Mutations in a nanobody against a Bacillaceae transcobalamin-like protein

The target was a transcobalamin-like C-terminal domain-containing protein from Bacillaceae, possibly a single domain of it.

Target sequence: MKKWLFSFLVVLVMLTGCANDGEGASSEVTDPIDVDIIISLDNDAERLVDETLTVNDGANLLEVLTDEYDIEKTADGFIQSIEGHAQTSSAFWLFDVNGAPSEVGAGDVELSDGDDIHFDLHEYEG

Starting nanobody, numbered sequentially along the chain: QVQLQESGGGLVQAGGSLRLSCAKSGRTFSINIMGWFRQAPGKEREFVAAIFWKGGSTNYADSVKGRFTILRDKGMNTAYLQMNSLEPEDTAVYYCAAILRNPETKKLSLFWGQGTQVTVSS

This is the structural model for those sequences.
Amino acid sequence: MKKWLFSFLVVLVMLTGCANDGEGASSEVTDPIDVDIIISLDNDAERLVDETLTVNDGANLLEVLTDEYDIEKTADGFIQSIEGHAQTSSAFWLFDVNGAPSEVGAGDVELSDGDDIHFDLHEYEG
Amino acid sequence: QVQLQESGGGLVQAGGSLRLSCAKSGRTFSINIMGWFRQAPGKEREFVAAIFWKGGSTNYADSVKGRFTILRDKGMNTAYLQMNSLEPEDTAVYYCAAILRNPETKKLSLFWGQGTQVTVSS
């Protein structure tokens, strides 16, 4: 089974497609930006997600993740599971923003155009 | 050479308070995240609270949110867990945990404290 995207030309059609009464023309994304999201396991040994999302400038990372992916988290926003893969006492979902470990939790990250976000679940050894 | 030194546990009545401390010794590794897990008899070790060292973001388990507060003193390389409104269900061994960054390799590693008993009696 392959995840071929040759039907992605459909996306092109949608770009040119006009909602007939798409009168909410002003309502799509007021200040669009593109961000790259990678979600992986075992120090990038397996990528579950590797895609570019278009969101509003300044969008909250945790909200974006929750809208796009299967996220389990505490009410405070501590991620416990992404795409059915749960943390343990020695394996954690940590993430990099633009190649560096994040200095804040995902719920405190505001996205900017071109941001590269990389979540990885792996075992940490001491 | 890196050690996490915990203190502050003990016996307390329900409704009472305790404050745990966890100090990182050694000047090599830098702190990325510090926090606590706990383990009650017969149960798995579970997340309690964490703080991102540079940015100060905090996260809490749902069971302790509003009752526990994690704080940091960056100058002392010390995290504190203020535990208020304690309940018998909070009885556990509390383990400090830290994600530390090796300055040479830039890799993150997990370090654990020895654990401290917290007992909440009714």

All structures and binding effects described here were computed predictions, and none was measured in an experiment.

The first variant carried L108Q in the binder's CDR3, where the leucine had rested against target P101 and Y124. In this model, the mutation appeared to leave the binder better at binding the target, and the variant became the current lead. The glutamine only grazed those two residues, so the contacts did not explain the gain. A polar side chain may simply have suited a partly exposed position.

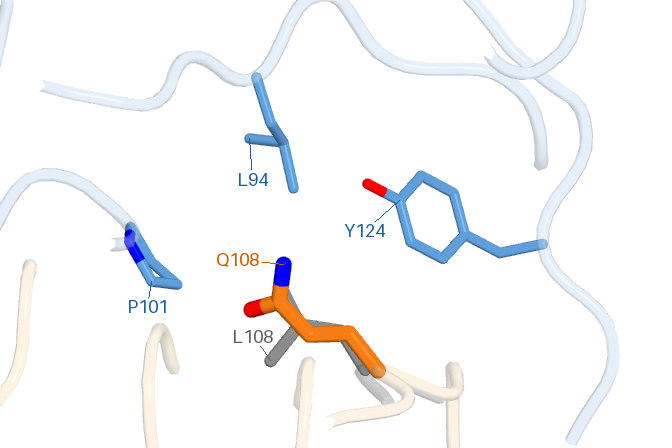
L108Q near target L94, P101 and Y124, with the old side chain in gray, the new one in orange and target residues in blue. Here and below, any dashes link polar atoms that lie close in one sampled model; the text goes by what most predictions agree on, which may be fewer bonds.

S57R changed a CDR2 serine that lay against target V104 and hydrogen-bonded to target D108 and the backbone of G105. The mutation likely made the binder much looser than the current lead and was dropped. The model could not place this variant with confidence. Arginine might have complemented the charge of D108, but it was probably too long for a spot where a small hydroxyl reached two partners.

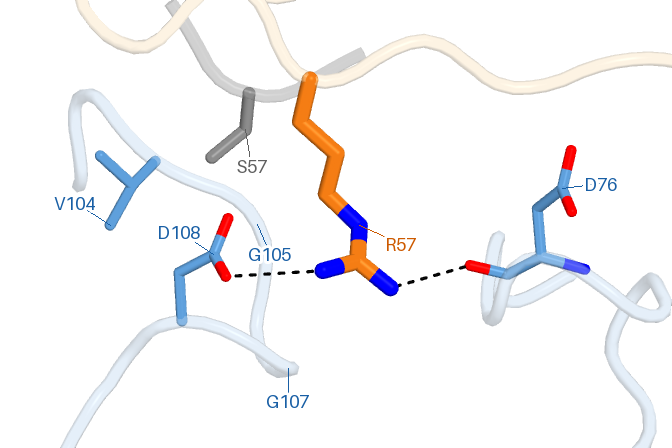
S57R with target D76, V104, G105, G107 and D108.

G55S added a side chain to a CDR2 glycine whose backbone hydrogen-bonded to that of target E103. With serine swapped in, the binder was predicted to be much weaker, and the lead stayed unchanged. The serine bonded to the E103 backbone, but the link between the two backbones was gone, as was the bond from binder S57 to target G105. The loop may have needed a conformation that glycine adopts most easily.

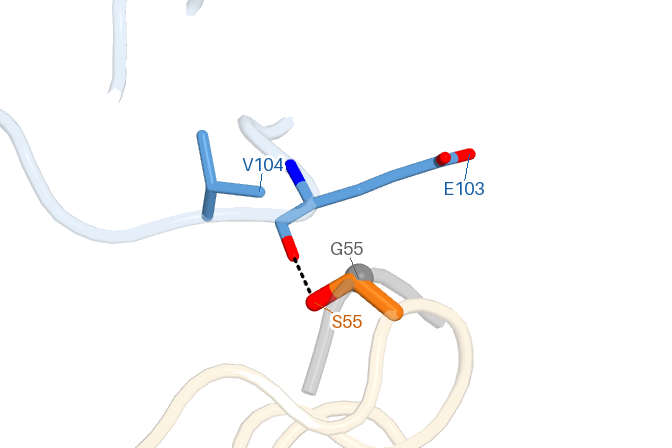
G55S with target E103 and V104.

S57E put an acid in place of the serine that contacted target V104, G105 and D108. This appeared to leave the modelled binder far worse at binding than the current lead, and it was not kept. Again no reliable binding arrangement emerged. Repulsion from D108 could have contributed, but since long side chains of both charges fared badly, crowding and loss of the serine's hydrogen bonds were the simpler explanation.

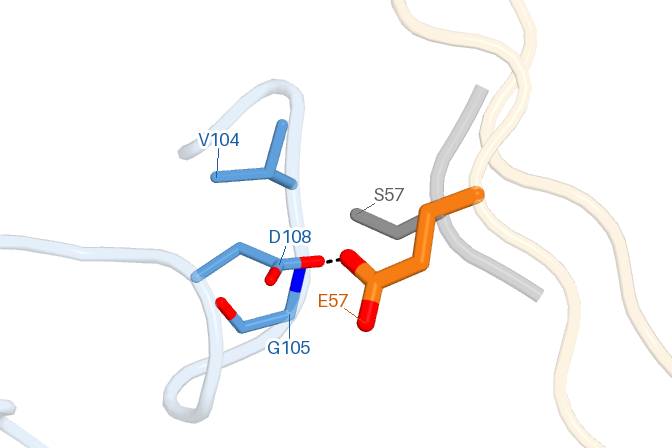
S57E with target V104, G105 and D108.

F52N replaced the CDR2 phenylalanine that lay along target E103, V104 and G105. The mutation likely made the binder far looser than the current lead and was discarded. The variant's position on the target was uncertain. A small polar amide presumably could not replace the broad surface that the ring offered this loop.

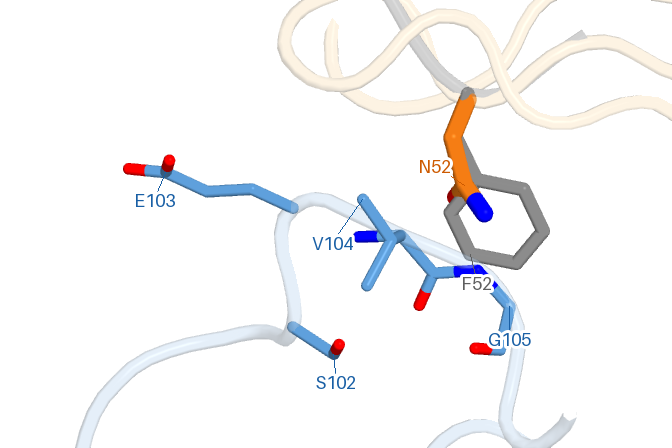
F52N with target S102, E103, V104 and G105, the variant overlaid on the earlier design's pose.

F52Y added a hydroxyl to the same ring, which covered target E103 through G105. With tyrosine in place, the binder came out stronger in the prediction, and this variant became the current lead. Y52 touched the same three residues and showed no new hydrogen bond, leaving the gain itself unexplained. Taken with the asparagine result, it suggested that this position needed an aromatic ring and had room for a polar tip.

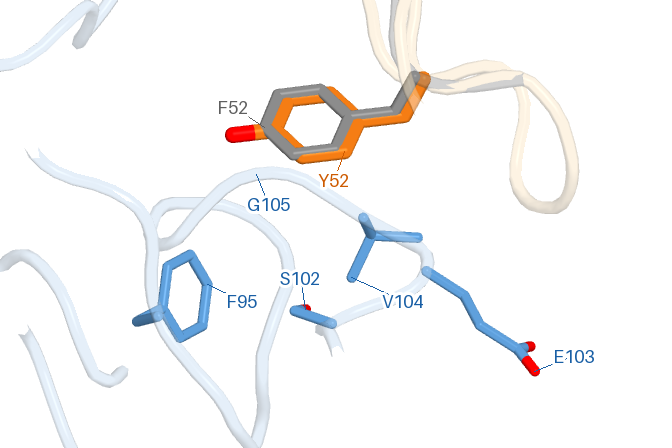
F52Y with target F95, S102, E103, V104 and G105.

G55Y placed a large ring at the CDR2 glycine that shared a backbone hydrogen bond with target E103. In the model, it appeared to leave the binder much worse at binding than the current lead, and glycine was retained. The tyrosine leaned on target E103 and V104, but the backbone bond disappeared. Elsewhere, binder D62 gained contact with target A75 and binder L110 lost contact with target S90. Both a small and a large side chain had now broken the same bond, pointing to a need for glycine itself.

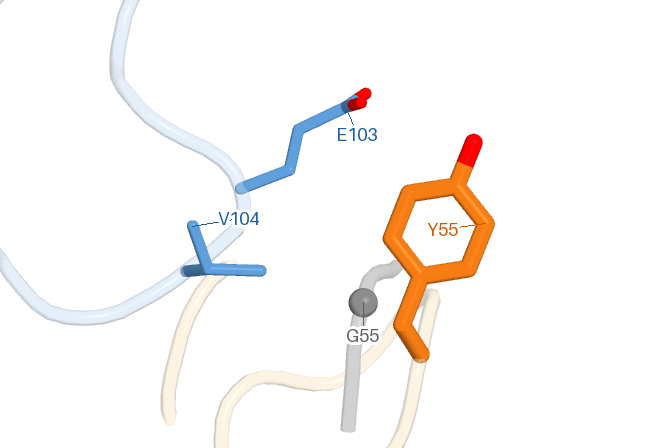
G55Y with target E103 and V104.

The next variant combined N59F in CDR2 with L110Q in CDR3. N59 had touched target F78 and hydrogen-bonded to the backbone of D76. L110 had sat against target S90, F92 and Y124, with backbone bonds to E125 and G126. Together the mutations likely made the binder tighter than the current lead, and both were carried forward.

F59 spread across target D76, G77, F78 and G105. Q110 kept the F92, Y124 and G126 contacts, gave up S90 and E125, and bonded to the target's S89 backbone. Binder I33 reached target L94, while binder D62 stopped packing on target T74 and binder K65 lost its salt bridge to target D76. A ring lying over glycines and beside another ring was a plausible source of the gain, but this variant alone could not separate the two mutations.

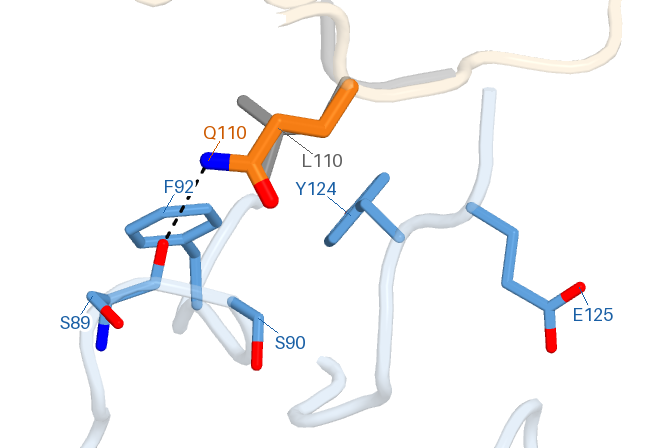
L110Q with target S89, S90, F92, Y124 and E125.

T28G removed a CDR1 side chain that had no consistent contact with the target. With glycine swapped in, the binder was predicted to bind about as well as the current lead, which stayed as it was. The glycine made no lasting contact either, as expected of a position outside the interface.

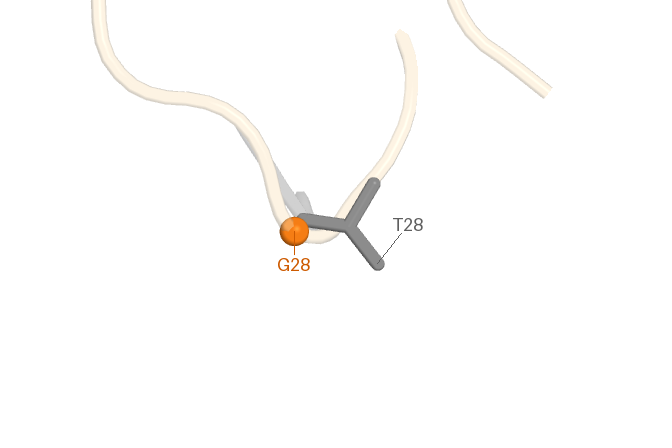
T28G, with no target residue near enough to be drawn.

I99M altered the CDR3 isoleucine that nestled against target F92, L94 and Y124. The mutation appeared to leave the modelled binder far worse at binding than the current lead and was dropped. Methionine touched the same three residues, but binder I33 lost target L94 and binder S57 lost target V104. Hydrophobicity alone was evidently insufficient, and the longer, more flexible chain may have unsettled the neighboring packing.

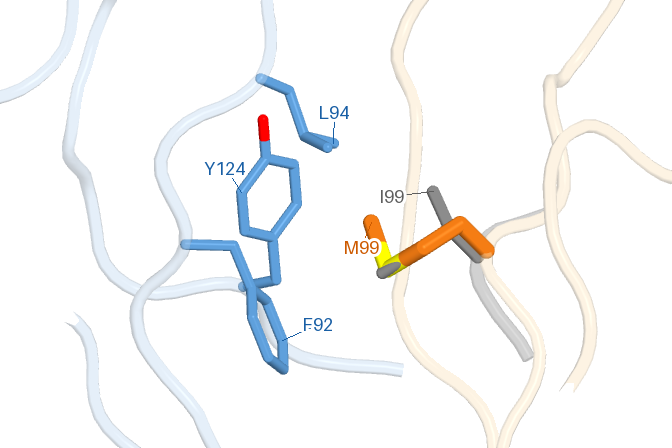
I99M with target F92, L94 and Y124.

S109Y replaced a CDR3 serine that hydrogen-bonded to the backbone of target E125. It likely made the binder looser than the current lead and was not adopted. The tyrosine rested on E125 without that bond, and the backbone bond of binder Q110 moved from target G126 to E125. The extra bulk may have nudged CDR3 out of its preferred alignment with the target's C-terminus.

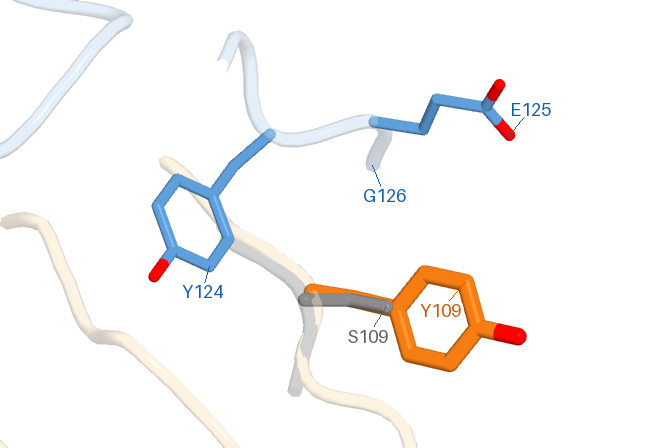
S109Y with target Y124, E125 and G126.

Q110W enlarged the CDR3 residue that touched target F92 and Y124 and bonded to the backbones of S89 and G126. With tryptophan swapped in, the predicted binding was much weaker, so the current lead kept its glutamine. W110 retained all but the S89 bond. Binder K65 regained its salt bridge to target D76, but binder I33, F37 and S57 lost their respective contacts with target L94, S89 and G105. Such scattered losses suggested that the indole was too bulky to let the surfaces settle together.

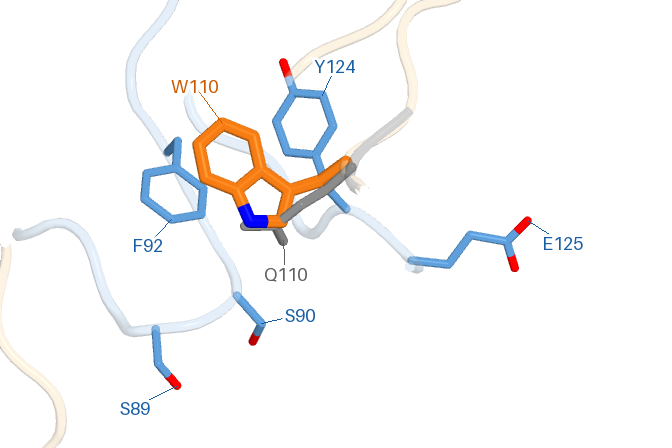
Q110W with target S89, S90, F92, Y124 and E125.

N32Y changed a CDR1 asparagine that only brushed target P101 and S102. In this model, it appeared to leave the binder better at binding, and the variant became the current lead. The tyrosine lay against both residues and hydrogen-bonded to the S102 backbone. Binder D62 recovered target T74, while binder I99 lost target L94. The longer side chain probably bridged a gap, offering a ring to the proline and a polar group to the exposed backbone.

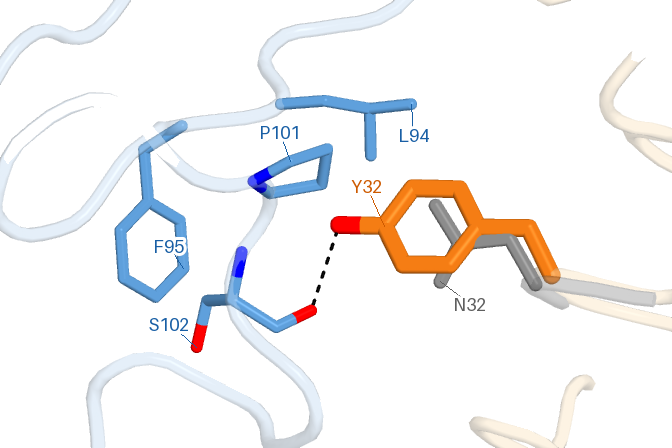
N32Y with target L94, F95, P101 and S102.

K54R in CDR2 was paired with I99V in CDR3. K54 had packed against target E103 and formed a salt bridge with it, and I99 had touched target F92 and Y124. The pair likely made the binder looser than the current lead, and neither was kept.

R54 preserved the lysine's interactions, and V99 touched target F92, L94 and Y124. Binder Y32 left target S102 and bonded to the F95 backbone, and binder D62 lost target T74. New contacts from binder R45 to target S89 and binder R101 to target P101 apparently did not compensate. The shift of Y32 may have been costly, but neither mutation could be blamed individually.

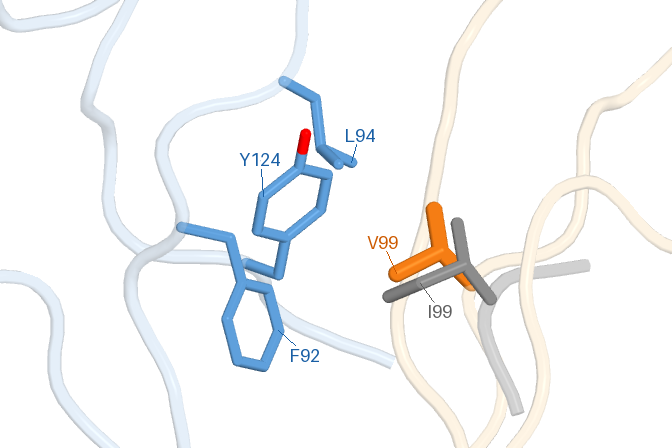
I99V with target F92, L94 and Y124.

I99S and S109I were introduced together in CDR3. I99 had lain against target F92 and Y124, while S109 only skimmed target Y124 through G126 in the current lead. With both swapped in, the binder ended up far weaker in the prediction, and the variant was set aside.

The nanobody shifted on the target. S99 touched only target L94, and I109 rested on target E125. Several other contacts rearranged, and binder G55 lost its backbone bond to target E103. Removing hydrophobic bulk at 99 and adding it at 109 could each have hurt, in keeping with the earlier variants at both positions.

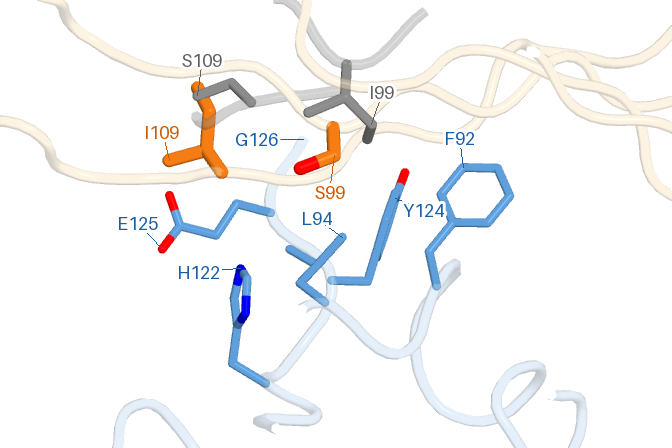
I99S and S109I with target F92, L94, H122, Y124, E125 and G126.

Q110L restored the original CDR3 leucine. In the current lead, the glutamine touched target F92 and Y124, bonded to the S89 backbone, and made backbone-to-backbone bonds with Y124 and G126. The reversion appeared to leave the modelled binder essentially no better or worse at binding, and glutamine stayed. Leucine packed against target S90, F92 and Y124, with backbone bonds to E125 and G126. Either medium-sized residue seemed to serve, which suggested that N59F had supplied most of the earlier paired gain, although Y32 had been added since.

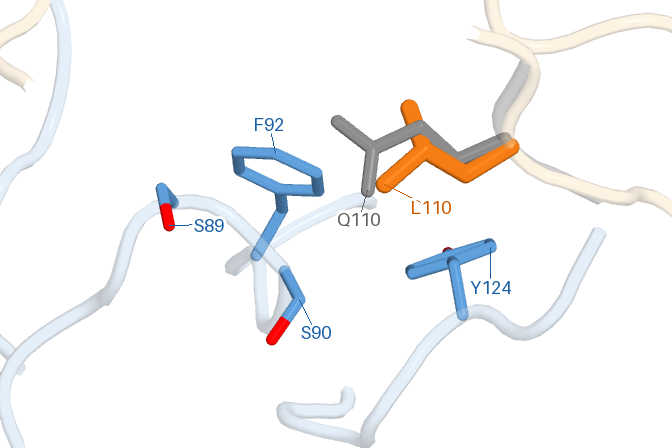
Q110L with target S89, S90, F92 and Y124.

The best design overall carried N32Y, F52Y, N59F, L108Q and L110Q. It was predicted to bind far better than the starting nanobody, with a confidently modelled interface.

Final sequence: QVQLQESGGGLVQAGGSLRLSCAKSGRTFSIYIMGWFRQAPGKEREFVAAIYWKGGSTFYADSVKGRFTILRDKGMNTAYLQMNSLEPEDTAVYYCAAILRNPETKKQSQFWGQGTQVTVSS

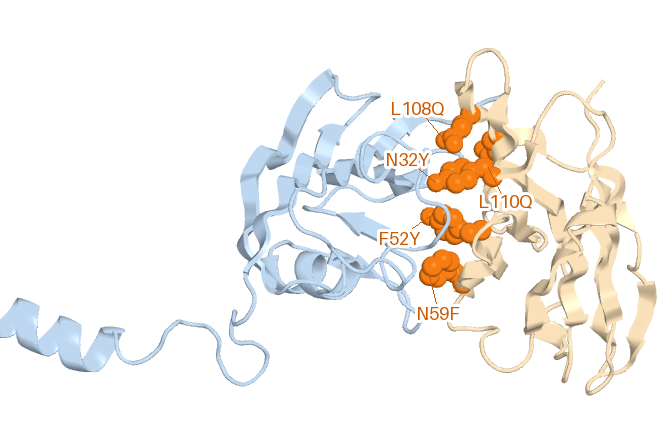
The whole final complex, with the target in pale blue, the binder in pale orange and side chains that differ from the start as orange spheres.

For this target, the predictions favored aromatic binder residues laid over its loops: Y32 on P101 and S102, Y52 on E103 through G105, and probably F59 on D76 through F78. Between the CDR2 rings, they favored keeping binder G55 for its backbone bond to target E103 and the small S57 for its bonds to target G105 and D108. Binder K54 supplied a salt bridge to target E103. Framework residues F37 and F47 covered target F92 and F78, and Y60, D62 and K65 met the target's T74 to D76 loop, though none of these framework positions was varied.

Against target F92 and Y124, the model preferred isoleucine at binder position 99, glutamine over leucine at 108, serine at 109, and either glutamine or leucine at 110, whose backbone paired with the target's C-terminus. It disfavored replacing the ring at 52 with a small polar group, adding a side chain at 55, placing long charged residues at 57 or methionine at 99, and putting large rings at 109 or 110.